A glutamate on a helix, with a tyrosine, a phenylalanine and several lysines close by, marked this site on a DUF5062 domain-containing protein from a Porticoccaceae bacterium. The binder was a nanobody, numbered here sequentially rather than by an antibody scheme.

Target sequence: MYMNKTDDDNELLKKALIIGSKYIRARGYGEIESHDSQKLKVEFIYKALVQDKLIQPLAKDKISDPAMRKKLILWISRTLPVKK

Starting binder: QVQLQESGGGLVQAGGSLRLSCAASGNIDSIFIVGWYRQAPGKERELVASIADLTDNNYADSVKGRFTISRDNAKNTVYLQMNSLKPEDTAVYYCAARTLGGPGGLGRSASSYDYWGQGTQVTVSS

The two are predicted to dock like this:
């Protein structure tokens, strides 16, 4: 059985947004609004993680790289420790 | 607790270029997005361009291909390079910042910019 990569990427992004939003709220950084674009939501979570030193800032030549954004999404969805 | 100071405005001939600067100070680590807005007399303030770390730069349709937003993190300064200027570009240009942990819930749309500069006048003559 083959998994659809596009469906898997969408599910990982959905998971990362949920986990990241819980982290943002728990830290007191504010709330991500439902109408913000997915890119802005990821940006907000990324900035918070860098500020909290959970990840290092991405290098300038990697910031726009879709593969690096996917790695960040995977890290958030699978690694970021958030209590329920 | 963030201060923004614009510079680089002035009078320029149509077809010319200007580079605006927005220097940030204070709690700059909290800055999430920096944007340039402009307001012409009798018109509403409009977004010109915005920059963040991860998200692609955003531009108003009217300036695409002519304006470029960029950032120098060592100087905590955001630039707006304005090329092929037209009289329609005449306006007061404002730098604005969205921040983490600021008032009013920081995940809001572009209307959620928390801090604003005083503005710099750009006048494009024919």
């Amino acid at each position: 059985m083959y998994m659809n990569k596009t469906d898997d990427d969408n599910e990982l992004l959905k998971k990362a947004l949920i986990i990241g939003s819980k982290y943002i709220r728990a830290r007191g950084y504010g709330e991500i609004e439902s109408h913000d674009s997915q890119k802005l939501k990821v940006e907000f979570i990324y900035k918070a993680l860098v500020q909290d030193k959970l990840i290092q800032p991405l290098a300038k030549d990697k910031i726009s790289d879709p593969a690096m954004r996917k790695k960040l999404i995977l890290w958030i969805s699978r690694t970021l420790p958030v209590k329920k | 607790q963030v201060q923004l100071q614009e510079s680089g405005g002035g009078l320029v001939q149509a077809g010319g270029s200007l580079r605006l600067s927005c220097a940030a100070s204070g709690n700059i680590d909290s800055i999430f997005i920096v944007g340039w807005y402009r307001q012409a007399p009798g018109k509403e303030r409009e977004l010109v361009a915005s920059i963040a770390d991860l998200t692609d730069n955003n531009y108003a349709d009217s300036v695409k291909g002519r304006f470029t937003i960029s950032r120098d993190n060592a100087k905590n300064t955001v630039y707006l390079q304005m090329n092929s200027l037209k009289p329609e570009d005449t306006a007061v240009y404002y730098c604005a910042a969205r921040t983490l942990g600021g008032p009013g819930g920081l995940g809001r749309s572009a209307s959620s910019y928390d801090y604003w500069g005083q503005g710099t006048q750009v006048t494009v003559s024919s």

All structures and outcomes came from computation, not from an assay. Each variant was made from the best design so far and compared with it, and mutations were carried forward only when predicted binding improved.

At the start, the binder's CDR2 hydrogen-bonded to that glutamate, the target's Glu43, while CDR3 lay against the target's Tyr29 and Phe44.

The Leu100Ile and Arg108Asp variant, modelled with the target, was seemingly no different as a binder. In CDR3, Leu100 had nestled among the target's Tyr29, Phe44, Lys47, Ala48 and Gln51, and Arg108 had formed a salt bridge with the target's Glu33. The variant could not be placed reliably, so contacts could not explain why the charge reversal was tolerated.

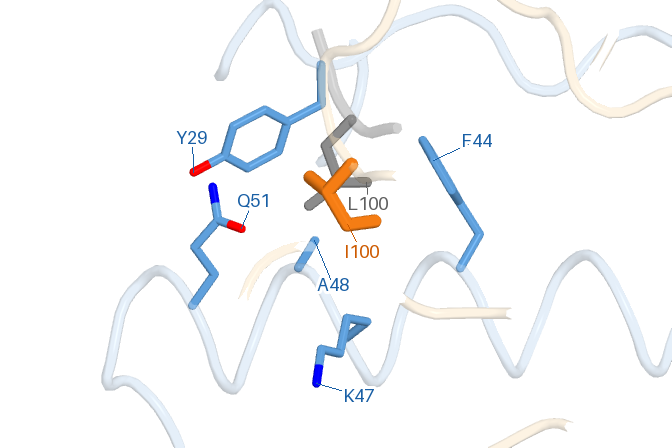
Leu100Ile, old side chain gray and new orange, with the target's Tyr29, Phe44 and Lys47 in blue. These views use one predicted model apiece and draw its polar contacts as dashes; only those that persist from model to model count as bonds in the text.

With Leu100Ser and Gly107Tyr in place, the binder was predicted to bind more loosely. Serine shortened a well-packed hydrophobic side chain, and tyrosine added bulk where glycine had only grazed the target's Glu31, Glu33, Asp36 and Phe44. With no dependable pose, either could have been responsible.

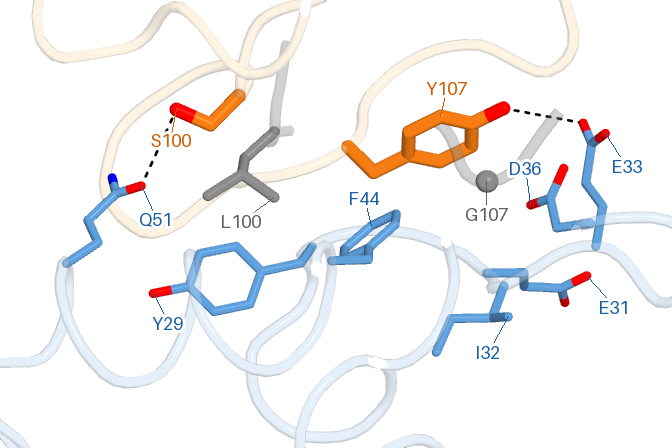
Leu100Ser and Gly107Tyr with the target's Tyr29, Glu33 and Phe44.

For Ile31Glu, Gly101Tyr, Gly105His and Ser109Gln together, the computed effect on binding was unfavorable. The backbones of the binder's Ile31 and Gly101 had hydrogen-bonded to the target's Lys47 and Tyr29, respectively, while the other positions were peripheral. The new pose was uncertain, and no single mutation could be blamed.

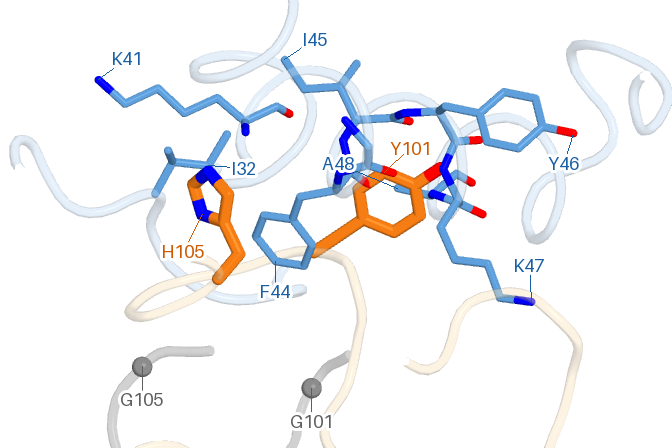
Gly101Tyr and Gly105His laid onto the earlier pose, with the target's Glu43, Phe44 and Lys47.

Arg108Gly and Ser109Leu left the predicted hold neither tighter nor looser. Neither new residue kept steady contact, so the salt bridge to the target's Glu33 vanished, along with the binder's Ile31 hydrogen bond and Asp53 packing. The binder's Arg98 paired with the target's Asp36, perhaps compensating. Arg108 appeared dispensable.

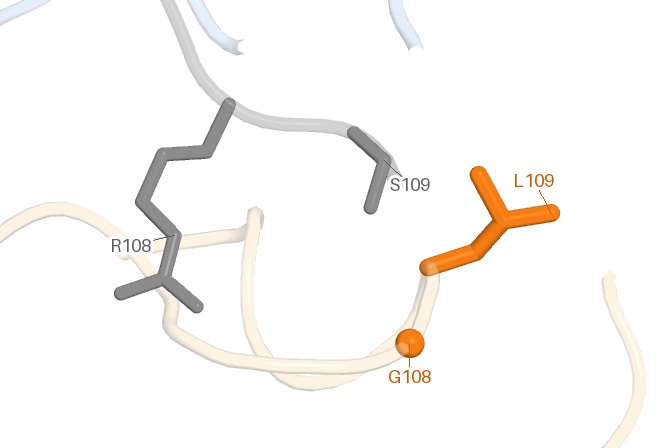
Arg108Gly and Ser109Leu, the old binder laid onto the new pose, with no target residue close enough to draw.

Relative to the best design so far, Leu54Asn and Arg108Ile made a poorer predicted binder. Leu54, in CDR2, had rested against the target's Val42, Tyr46 and Arg69, a largely hydrophobic surface ill suited to a small amide. Since Arg108 had been replaceable, asparagine was the likelier cause, although no trustworthy pose emerged.

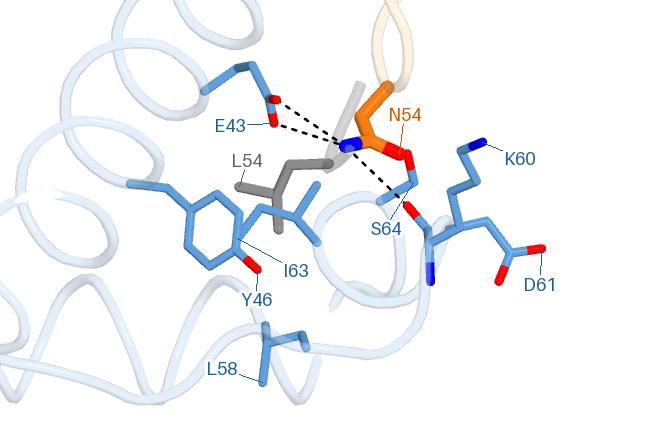
Leu54Asn with the target's Glu43, Tyr46 and Ile63.

The variant with Ala52Lys, Asp53Leu, Leu54Tyr and Ser109Gln was expected to bind less strongly. It rewrote three consecutive CDR2 residues that had all touched the target's Glu43, and the model could not settle on a pose. Crowding was possible, but this said little about tyrosine at 54 alone.

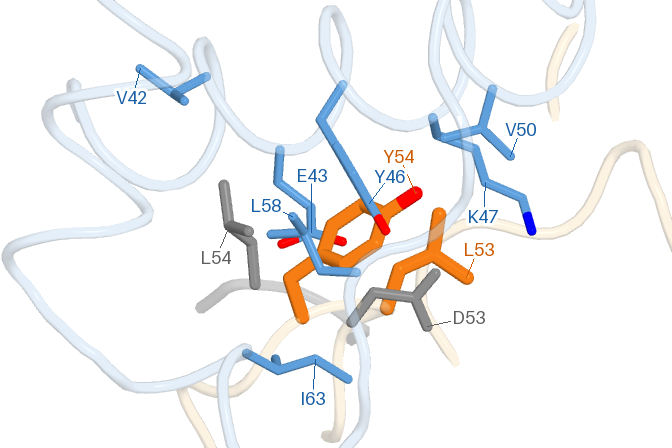
Leu54Tyr and Asp53Leu laid onto the earlier pose, with the target's Val42, Glu43 and Tyr46.

Modelled in the complex, the Thr55Glu and Arg108His variant seemed to bind about as well. The binder's Thr55 had hydrogen-bonded to the target's Lys39 backbone and Glu43. Glutamate kept only the backbone bond to Glu43 and brought like charges together, but gained a salt bridge to the target's Arg69. The binder's His108 still touched Glu33, without a salt bridge. Gains and losses may have cancelled.

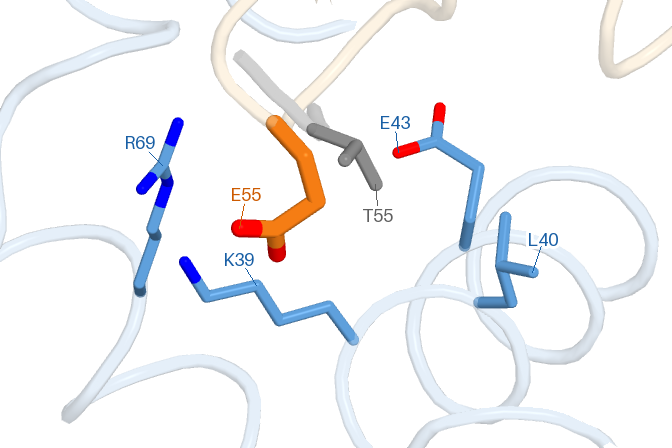
Thr55Glu with the target's Lys39, Glu43 and Arg69.

Once Thr55Asp, Asp56Asn, Leu106Val and Ser109Ile were introduced, the binder was predicted to bind much as before. Position 55 lost its hydrogen bonds, and the shorter Val106 no longer reached the target's Phe44, while the binder's Phe32 gained contact with the target's Leu40. The contacts did not readily explain so little change.

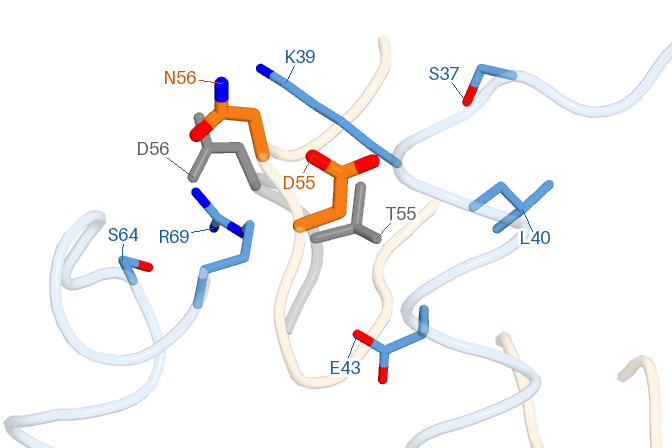
Thr55Asp and Asp56Asn with the target's Lys39, Glu43 and Arg69.

The computed effect of Leu100Asp and Gly105Arg was unfavorable. The binder's Gly105 had merely brushed the target's Glu31, whereas Leu100 had lain between aromatic rings. Burying a carboxylate there would be costly, a plausible explanation that the unresolved pose could not confirm.

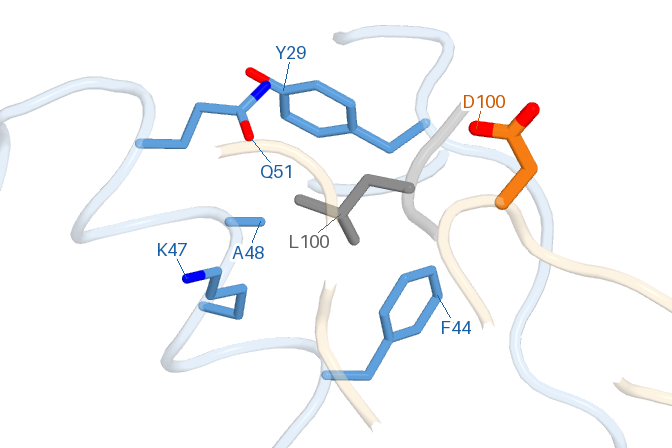
Leu100Asp laid onto the earlier pose, with the target's Tyr29, Phe44 and Ala48.

Phe32Val and Leu54Phe tightened the predicted hold. The pose shifted, and the ring at 54 spread across the target's Glu43, Tyr46, Ile63, Arg69 and Leu72, suggesting room for more than leucine. In CDR1, the smaller Val32 touched Glu43 and Lys47 as well as Phe44. The binder's Asp56 and Arg98 gained salt bridges to the target's Lys39 and Asp36, respectively, although Leu100 left Phe44. Both mutations were carried forward, their contributions unseparated.

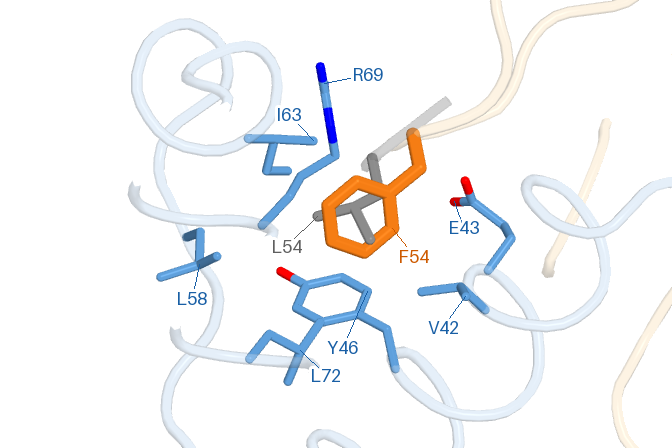
Leu54Phe with the target's Tyr46, Ile63, Arg69 and Leu72.

Against this new best design, Gly101Tyr and Pro103Arg made a far better predicted binder. Gly101 had offered only a backbone hydrogen bond to the target's Tyr29; tyrosine lay against that residue and hydrogen-bonded to the target's Gln51, using both its ring and its polarity. Arg103, like the proline, made only glancing contact. The pose shifted again: the binder's Leu100 regained Phe44 and bonded to the target's Gly30 backbone, and Leu106 bonded to Asp36, which Arg98 released. Both mutations were kept. Gly101Tyr had earlier appeared in a weaker variant, so context evidently mattered.

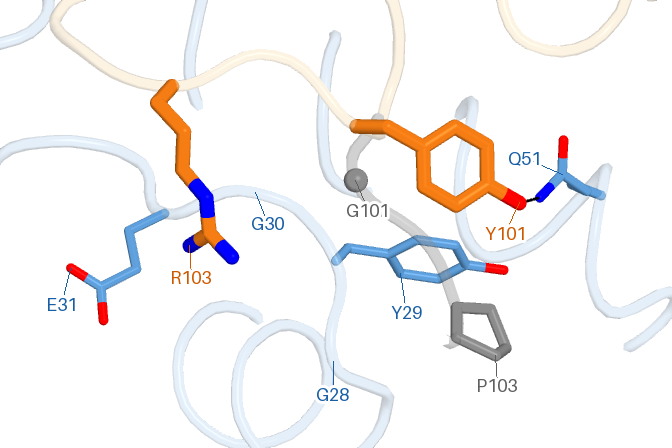
Gly101Tyr and Pro103Arg with the target's Tyr29, Glu31 and Gln51.

The variant with Ser30Asn, Ile31Trp, Leu100Trp and Arg103Gln was expected to bind far less strongly. Of the replaced residues, only Leu100 had been closely engaged. Tryptophan may have overfilled its niche between the target's Tyr29 and Phe44, but no reliable structure was available to show this.

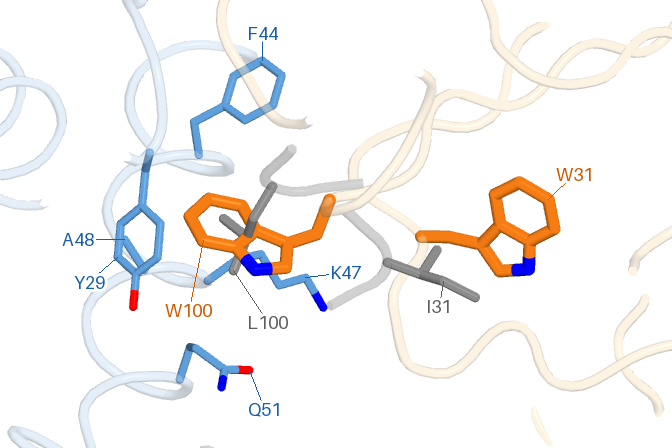
Leu100Trp and Ile31Trp with the target's Tyr29, Phe44 and Lys47.

In the model, the Asp53Glu and Asp56Pro variant was seemingly no different as a binder. The binder's Glu53 preserved aspartate's salt bridge to the target's Lys47 and its contact with Ile63, and no longer sat close to the charge of Glu43. Proline gave up the salt bridge to the target's Lys39, apparently at little net cost.

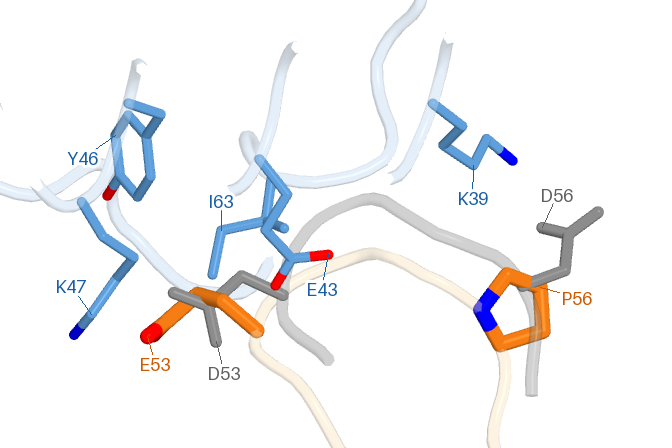
Asp53Glu and Asp56Pro with the target's Lys39, Glu43 and Lys47.

With Ser30Gln and Asp53Glu, the binder was predicted to bind as before. Its residue 30 still only skimmed the target's Gln51, and Glu53 reproduced aspartate's contacts, including the like charge near Glu43. Either acid seemed to serve.

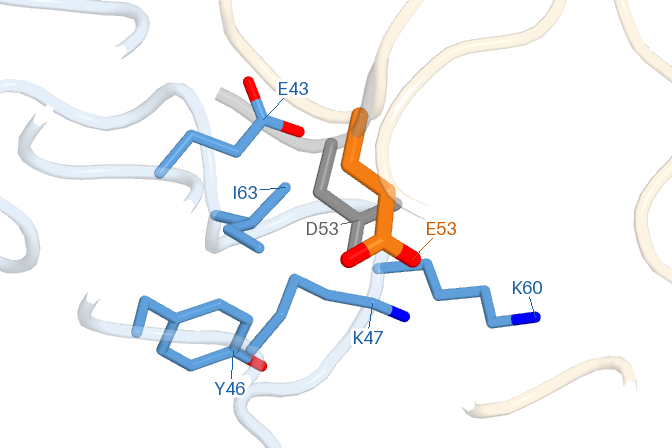
Asp53Glu with the target's Glu43, Lys47 and Ile63.

For Ile31Gln, Asp53Lys, Arg98Val and Thr99Ile, the computed effect was strongly unfavorable. The binder moved to a different pose, with its Gln31 against the target's Val82 and its Val98 against Lys22 and Ala26. Lys53 made no lasting contact. A positive charge where an acid had paired with the target's Lys47 may have helped dislodge the binder.

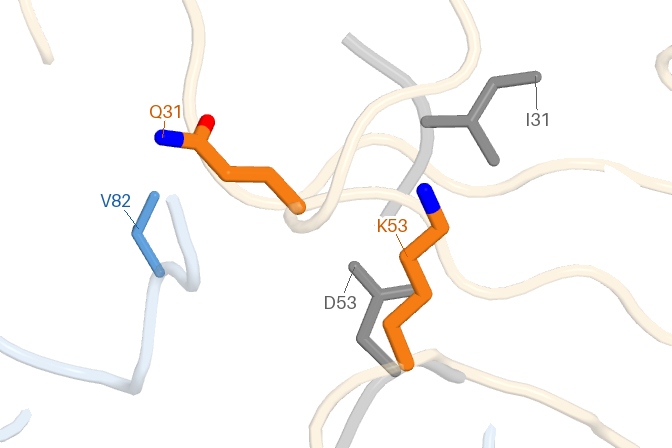
Asp53Lys and Ile31Gln, the old binder laid onto the new pose, with the target's Val82.

Asp29Glu and Ile31Glu made the predicted hold neither tighter nor looser. Both CDR1 positions had lain at the rim, near the target's Lys47. The binder's Glu31 gained a backbone hydrogen bond to that lysine, but neither acid formed a salt bridge, which may explain the indifference.

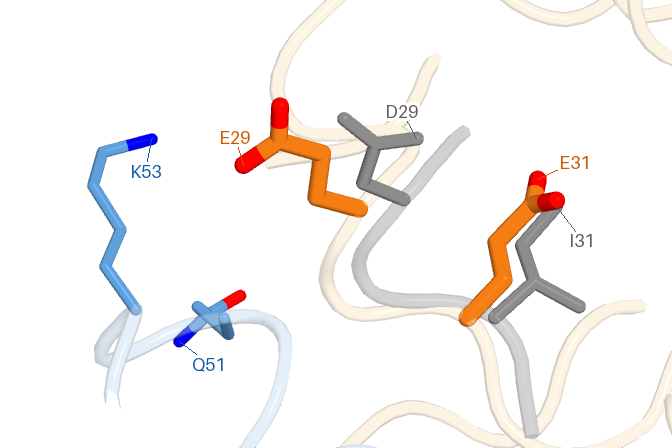
Asp29Glu and Ile31Glu with the target's Gln51 and Lys53.

Relative to the best design so far, Asp53Glu, Phe54Trp, Asn58Asp and Ala110Pro made a better predicted binder. Tryptophan kept phenylalanine's contacts with the target's Glu43, Tyr46 and Ile63 and reached Val42 and Leu72, while leaving Arg69. The binder's Glu53 behaved like aspartate, and positions 58 and 110 stayed clear of the target. The larger ring was thus the likeliest contributor, though it was not tested alone. All four mutations were carried forward.

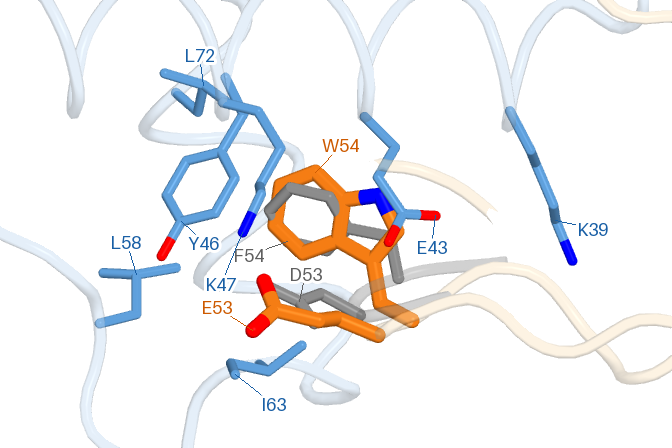
Phe54Trp and Asp53Glu with the target's Tyr46, Lys47, Ile63 and Leu72.

The Glu53Ile and Thr55Trp variant was expected to bind less strongly. Isoleucine touched the target's Tyr46, Lys47 and Ile63 but forfeited the salt bridge. Tryptophan covered the target's Lys39, Val42, Glu43 and Arg69 but lost threonine's side-chain hydrogen bond to Glu43. The added packing apparently did not repay these polar losses.

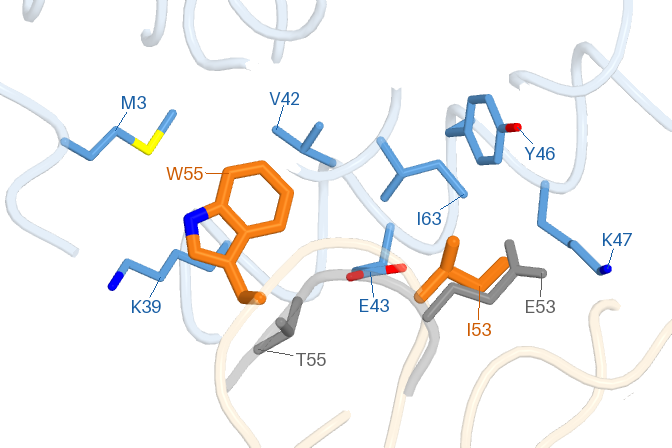
Thr55Trp and Glu53Ile with the target's Lys39, Glu43 and Lys47.

The best design overall therefore carried Phe32Val, Asp53Glu, Leu54Trp, Asn58Asp, Gly101Tyr, Pro103Arg and Ala110Pro. It was predicted to bind far better than the starting nanobody, with moderate confidence in the modelled interface.

Final binder: QVQLQESGGGLVQAGGSLRLSCAASGNIDSIVIVGWYRQAPGKERELVASIAEWTDNDYADSVKGRFTISRDNAKNTVYLQMNSLKPEDTAVYYCAARTLYGRGGLGRSPSSYDYWGQGTQVTVSS

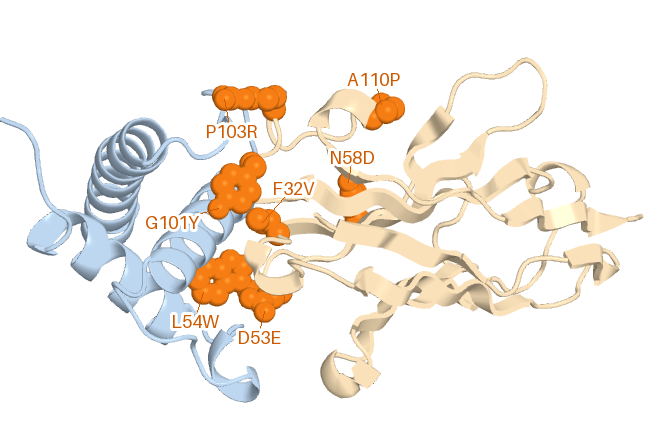
The final complex, target pale blue and binder pale orange, with side chains that differ from the start as orange spheres.

The predictions favored two hydrophobic anchors with polar contacts around them. In CDR2, binder position 54 suited a large aromatic side chain against the target's Val42, Tyr46, Ile63 and Leu72, flanked by an acid at 53 for Lys47 and by threonine at 55, replaceable by an acid, for Glu43. In CDR3, position 100 suited a leucine-sized hydrophobic residue between the target's Tyr29 and Phe44, with tyrosine at 101 reaching Tyr29 and Gln51. Valine at 32 and arginine at 103 accompanied the gains, while the salt bridges from 56 and 108 appeared optional. Although every variant combined mutations, the predictions argued against small polar, acidic or very bulky residues at 100, a small polar residue at 54, and removing or reversing the charge at 53.